# Mutating a minibinder against a Duf866 protein from Dermatophagoides farinae

The surface covered by the binder lay on a Duf866 domain containing protein from the mite Dermatophagoides farinae. It comprised short stretches of strand and an extended loop in which lysines were interspersed with hydrophobic side chains. The binder was a helical miniprotein of 70 residues.

Target sequence: MRVIVLEISAQLENVTNLTIPTDYTFHMHFRCNNCHIETDLMKFSSMNKVPLMGGKTFVNLIFRCKQCTRPSNVSILNNNNESIRPYCEKDSSTFQTLCEFDCRGCYPTRFIPFGPFHCYSSSTIDRWQQQQKQQQQQQQQQQQFNDVDLRDLDWAEYDERAHNSVGIYSFKYRFRTIKKECHL

Starting binder: NVLEEIEALLNSPKIQRILREEYGVTADELLRTVLQAREGIVQGYIDPTEADVEAFYRYILEFLERLEAR

Predicted structure:
Amino acid sequence: MRVIVLEISAQLENVTNLTIPTDYTFHMHFRCNNCHIETDLMKFSSMNKVPLMGGKTFVNLIFRCKQCTRPSNVSILNNNNESIRPYCEKDSSTFQTLCEFDCRGCYPTRFIPFGPFHCYSSSTIDRWQQQQKQQQQQQQQQQQFNDVDLRDLDWAEYDERAHNSVGIYSFKYRFRTIKKECHL
Amino acid sequence: NVLEEIEALLNSPKIQRILREEYGVTADELLRTVLQAREGIVQGYIDPTEADVEAFYRYILEFLERLEAR
Repeated sequence: MRVIVLEISAQLENVTNLTIPTDYTFHMHFRCNNCHIETDLMKFSSMNKVPLMGGKTFVNLIFRCKQCTRPSNVSILNNNNESIRPYCEKDSSTFQTLCEFDCRGCYPTRFIPFGPFHCYSSSTIDRWQQQQKQQQQQQQQQQQFNDVDLRDLDWAEYDERAHNSVGIYSFKYRFRTIKKECHL
Repeated sequence: NVLEEIEALLNSPKIQRILREEYGVTADELLRTVLQAREGIVQGYIDPTEADVEAFYRYILEFLERLEAR
């Protein structure tokens, strides 16, 4: 089976575990495999269930090319909660898988990284602050950021617990085609 | 109208059974998808026309009618 992989790369500053939620709405353009026209912006998510006529399956997106009228469909192949591992600090500035798709009749050309992305602060609290917080509080939790938008290809915020900035910079993406064993 | 016909078919125990057992989806999941067609999430278009929405409704209706006929 041919699988289209959306990979991302970013420079992480004091953040880790960059992910998308399971109901993330993808905003993408596609090119028709027949006439090579690029579609207008489309959006789809795993919550959308559309039947394929003549088949025994549902997909997440169907459309017809506006020029040649050939049908295309797209399925999000992310597993459940165990799907793609988070993009972590160790991955910084390398391409790692964000999501996988089954695209028939089309190929993705652009991905617009609308929020929400999720990530966690990985800031190091200085030793004195750490000691004081442990003595005064029962719980030590990393700050979560649950509404990260990467359309500007960067994002920055303040970590209240560490009293420093956190950020995501030089956000990049690419599509790759890989072949997986196809046993249905 | 077409939407009312879709809703009626999705209340059919036969249709509900086929969707669950053969396709692994629920009638509620399909209905949610249909009801969201004007929001641009279905069919991919950010800003669907009334004709796009109507075409999608008729596509779904045809699918359900084929299931009922089985």

All structures and outcomes came from a model's assessment of the predicted interface, and none was measured in the laboratory. Each variant was built from, and compared with, the best design up to that point, termed the reference. All mutations were in the binder.

## 1. Q43->I

The loop mutation Q43->I left the ranking essentially unchanged. Glutamine had only grazed target L61, I62 and F63, and isoleucine remained similarly peripheral to L61 and I62. Binder V42 gained backbone hydrogen bonds with target K43 and I62, while binder L19 and T33 lost some packing. The mutation was not retained.

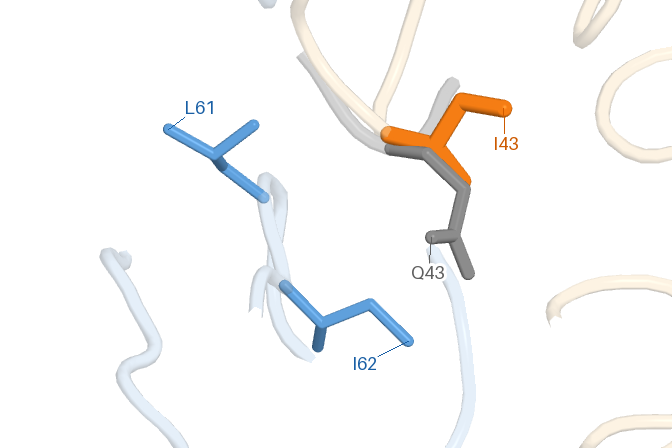
Q43->I beside target L61 and I62, with the old side chain in gray, the new one in orange and target residues in blue. Here and below, any dashes link polar atoms that lie close in one sampled model; the text counts only contacts that most of the models share.

## 2. E22->Q + G40->Y + Y59->M

E22->Q + G40->Y + Y59->M came out behind in the prediction and was discarded. In helix 2, neutralizing E22 removed its salt bridge with target K56. In helix 4, Y59 had hydrogen-bonded to the backbone of target P51 and M53 and rested against both residues and I62; methionine, lacking the ring and hydroxyl, kept only the M53 contact. These losses probably outweighed the new packing of binder Y40 against target K43 and N48, although no mutation was isolated.

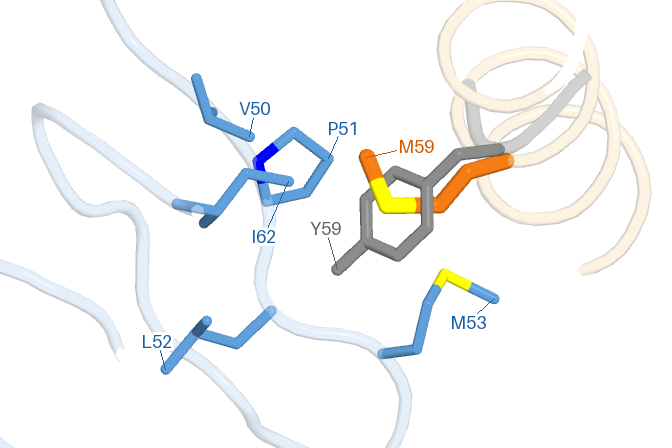
Y59->M with target P51, M53 and I62.

## 3. L30->K + Y45->S + F63->Y

L30->K + Y45->S + F63->Y ranked far worse and was dropped. The model could not place this binder reliably, so only the old contacts were informative. Binder L30 had skirted target K49, P51 and F58, Y45 had lain against target M42, and F63 had nestled among target P51, M53 and F58. Added charge or a hydroxyl may have suited this largely nonpolar patch poorly, but the cause remained unresolved.

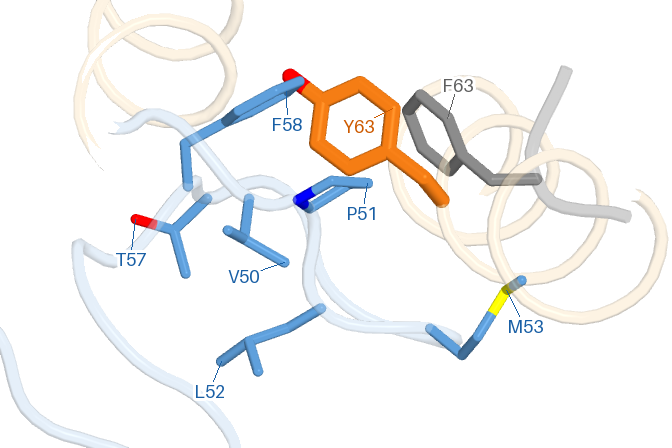
F63->Y, laid onto the reference pose, near target P51, M53 and F58.

## 4. R66->Q

With R66->Q, predicted binding stayed about level, and the reference was kept. The long arginine in helix 4 had leaned against target M53, which the shorter glutamine scarcely reached. That contact apparently contributed little.

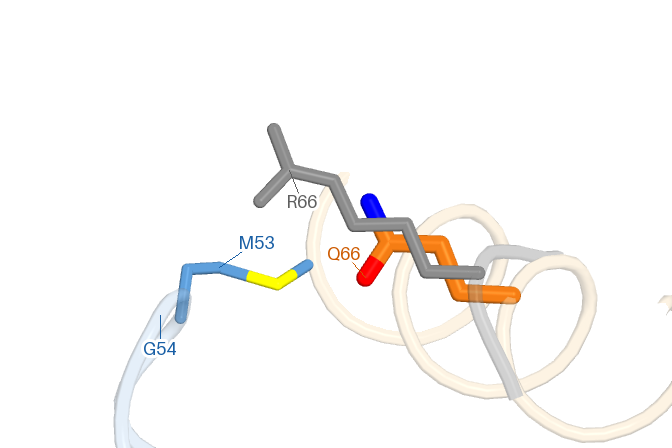
R66->Q next to target M53 and G54.

## 5. R32->Y + T33->I + I46->G

The modelled interface deteriorated sharply with R32->Y + T33->I + I46->G, which was rejected. In helix 3, isoleucine preserved the packing of T33 against target N48 and K49 but, having no hydroxyl, lost the hydrogen bond to the K49 backbone. Glycine gave up the hydrophobic contact of loop residue I46 with target L41 and K43. Binder R32 had only brushed target M47, and tyrosine found no stable partner. Binder Q36 also lost its hydrogen bond to target N48. The mutations at 33 and 46 were thus the likelier causes.

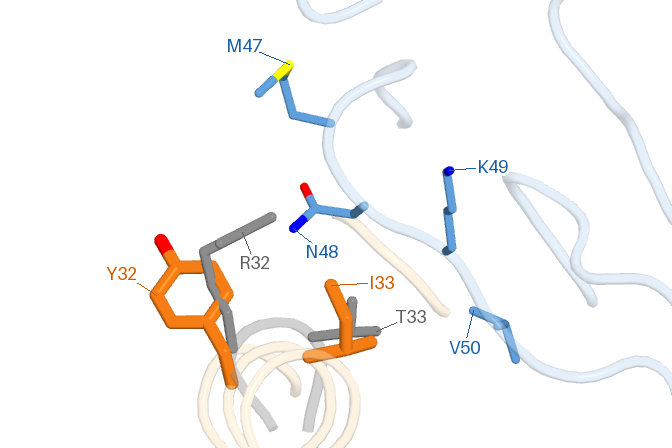
T33->I and R32->Y alongside target M47, N48 and K49.

## 6. V42->A

V42->A was predicted to boost binding and became the reference. Valine in this loop had made only glancing contact with target N48 and V50, whereas the backbone of A42 hydrogen-bonded to the backbones of target K43 and I62. Binder E29 also gained a salt bridge with target K49. A smaller, unbranched side chain plausibly let the loop settle against the target strands. The backbone bonds were probably not the whole explanation, since they had also appeared with valine in variant 1.

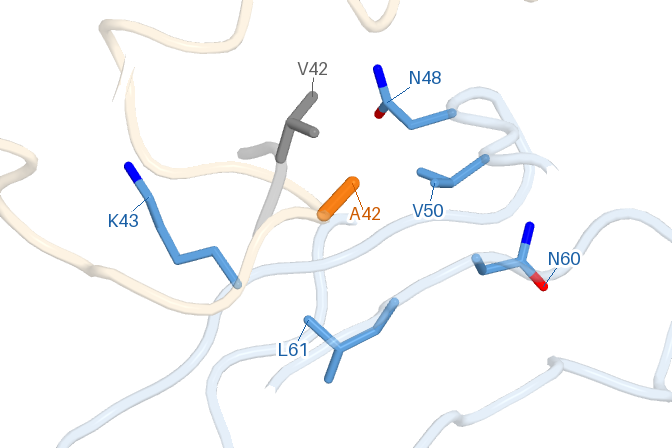
V42->A among target K43, N48, V50, N60 and L61.

## 7. E4->A

E4->A ranked on a par with the reference and was not adopted. Neither residue at this helix 1 position made persistent contact with the target, consistent with a site outside the interface.

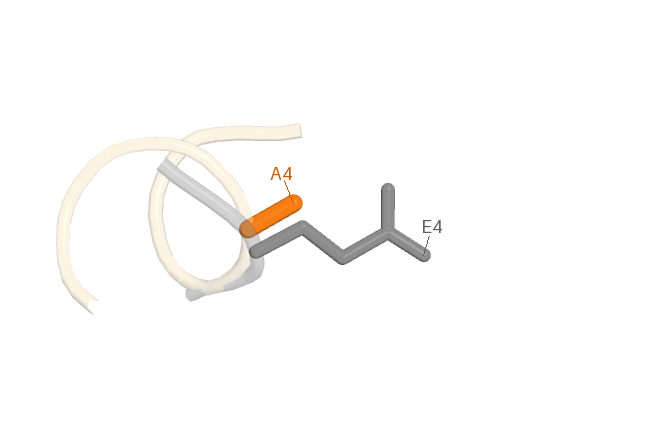
E4->A, with no target residue close enough to be drawn.

## 8. A42->T

A42->T was predicted to diminish binding, so alanine stayed. Threonine pressed against target V50, but the backbone hydrogen bonds to target K43 and I62 disappeared, as did the bond from binder G44 to target I62. Threonine, like valine, branches at the beta carbon, and the preference for alanine over both suggested that such bulk hindered close backbone pairing.

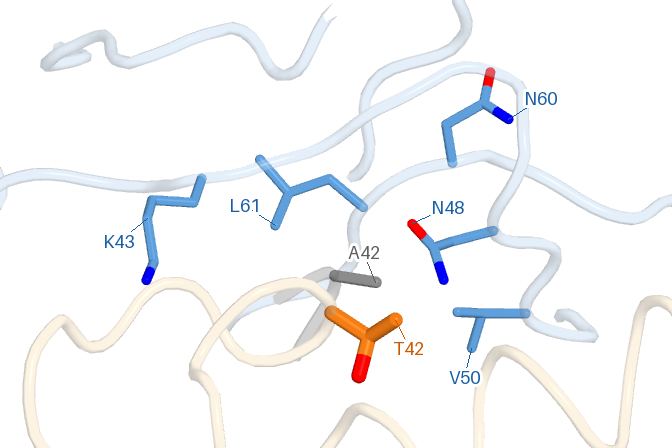
A42->T with target K43, N48, V50, N60 and L61.

## 9. G44->A

G44->A also ranked worse and was set aside. In the reference, this loop glycine formed a backbone hydrogen bond with target I62. Alanine lost the bond and lay only loosely against target M42 and I62, although binder A42 gained contact with target N48. The position may have required either the minimal size of glycine or a backbone conformation that other residues adopt less readily.

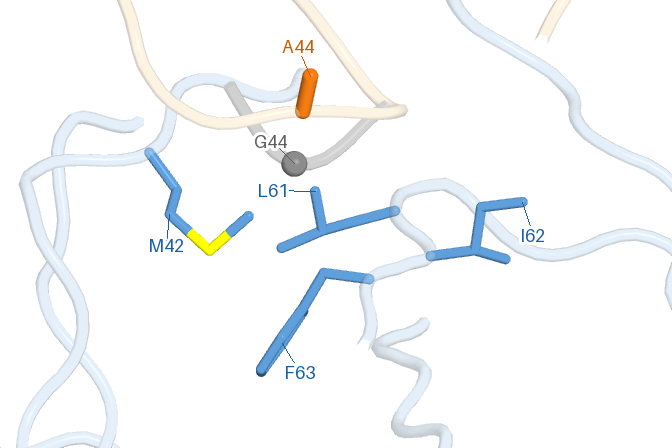
G44->A near target M42, L61, I62 and F63.

## 10. V25->Q + E29->R + G44->V

V25->Q + E29->R + G44->V came out far behind in the prediction and was not kept. Valine at 44, like alanine, lost the backbone bond to target I62. Target K49 meanwhile lost several partners: binder Q25 retained F58 but not K49, R29 replaced a salt bridge with a like charge that made no lasting contact, and binder T33 lost both its packing and its hydrogen bond there. Disruption at both sites probably accounted for the size of the decline.

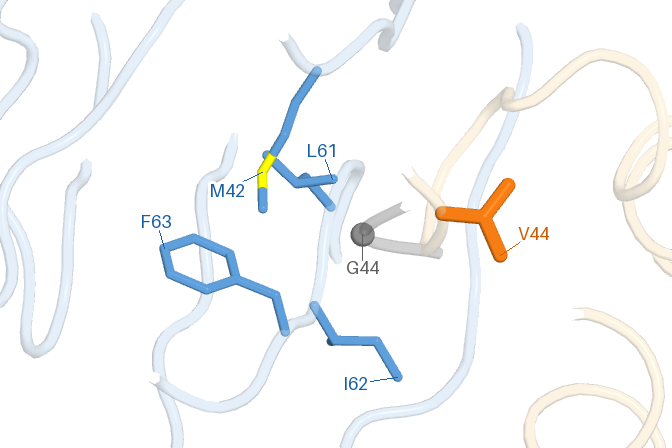
G44->V near target M42, L61, I62 and F63.

## 11. L30->T

L30->T made no appreciable difference to predicted binding and was not carried forward. In the reference, this helix 3 leucine lay against target F58, which the smaller threonine hardly reached. A large hydrophobic residue therefore seemed dispensable here, perhaps because other binder residues also covered F58.

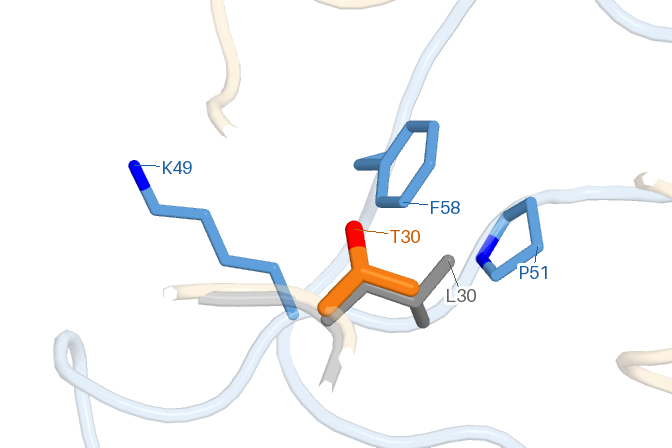
L30->T facing target K49, P51 and F58.

## 12. L30->A + I41->F + Q43->I

The modelled interface improved with L30->A + I41->F + Q43->I, which became the new reference. Phenylalanine at loop position 41 kept the contacts of isoleucine with target K43 and N48 and exchanged target F44 for T25. Binder A30 withdrew from target F58, I43 stayed at the margin of target L61 and I62, and binder A42 gained packing against target N48. Since Q43->I and a different shortening of L30 had each been neutral, the broad aromatic ring was the most plausible source of the gain, but it was never tested alone.

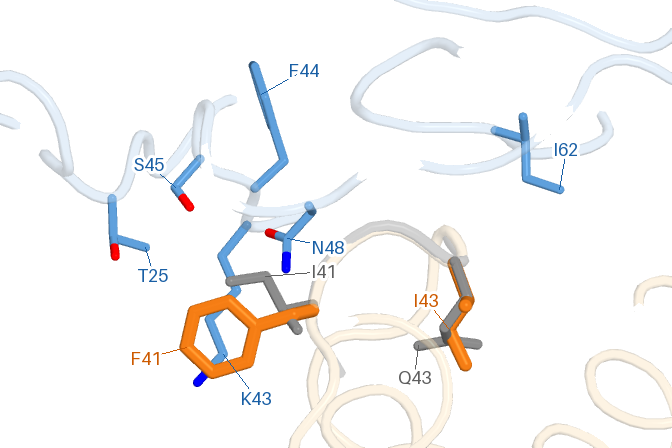
I41->F and Q43->I with target T25, K43, F44, N48 and I62.

## 13. E62->A

E62->A neither boosted nor diminished predicted binding, and the reference stood. The helix 4 glutamate had rested against target M53, and alanine largely relinquished that contact. As with binder R66, this edge of the methionine site appeared to matter little.

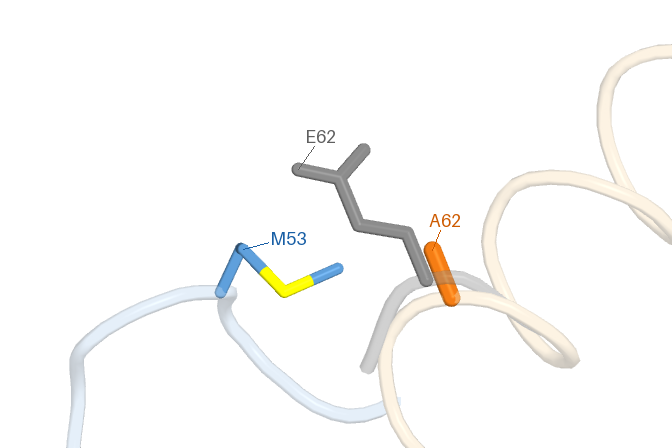
E62->A beside target M53.

## 14. E62->D

For E62->D, the ranking again held steady, and glutamate was retained. The shorter aspartate still met target M53, although binder R66 no longer did. Together with the alanine variant, this suggested that neither length nor charge was critical at binder position 62.

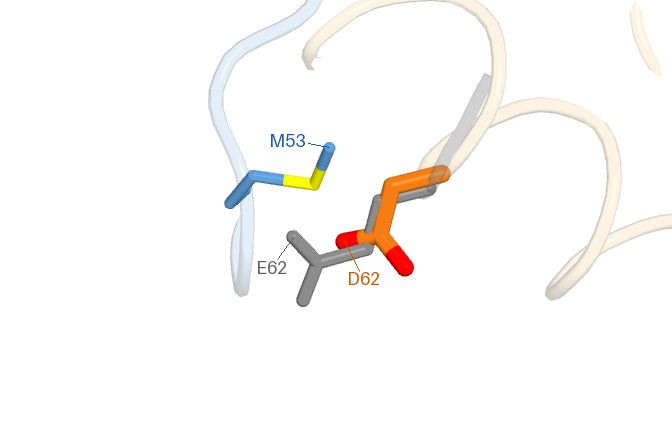
E62->D beside target M53.

## 15. T33->Q + F41->N + I46->G

T33->Q + F41->N + I46->G was predicted to diminish binding greatly and was discarded. Glutamine preserved the contacts of T33 and added a hydrogen bond to the backbone of target M47. In the binder loop, however, N41 was left with only faint contact to target T25 and K43, and G46 no longer fitted against target L41 and K43. Binder L19, Y23 and V25 also lost contacts. Removing the hydrophobic loop side chains was the likelier cause; I46->G had also occurred in variant 5, but never alone.

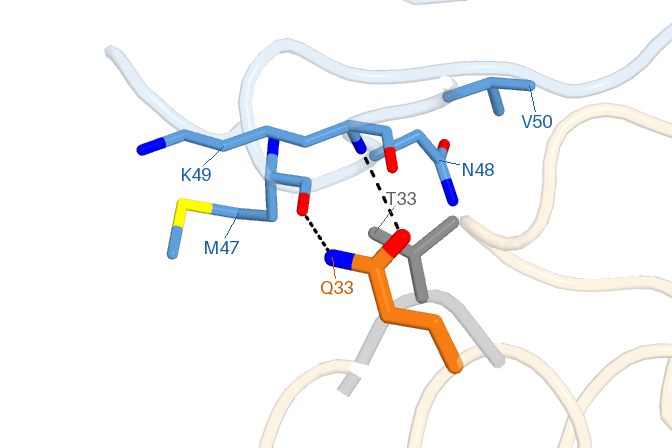
T33->Q alongside target M47, N48 and K49.

## The best design and the preferences of the target

The best design was variant 12, carrying L30->A + I41->F + V42->A + Q43->I. It ranked far better than the starting binder, and its interface was predicted with confidence.

Final binder: NVLEEIEALLNSPKIQRILREEYGVTADEALRTVLQAREGFAIGYIDPTEADVEAFYRYILEFLERLEAR

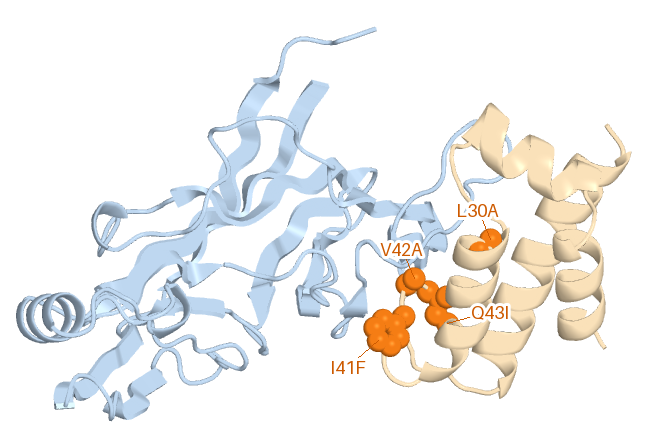
The final complex, with the target in pale blue, the binder in pale orange and side chains that differ from the start as orange spheres.

The predictions favored a binder loop that paired its backbone with target K43 and I62. The clearest evidence, from single mutations, supported alanine at binder position 42 and glycine at 44; branched residues at 42 and added side chains at 44 fared worse. Combined variants suggested that this segment was best flanked by large hydrophobic residues, with F41 against target T25, K43 and N48, and I46 against target L41 and K43.

Along the extended target loop, the favored designs placed aromatic Y59 and F63 against target P51 and M53, a hydrogen-bonding side chain at 33 by the target K49 backbone, and acidic E22 and E29 near target K56 and K49. These assignments rested on contacts and combined mutations, and were less certain. Binder positions 4, 30, 43, 62 and 66 tolerated the single substitutions tried. Overall, the predictions argued against crowding the paired backbone, stripping its hydrophobic flanks, or placing positive charge opposite target K49.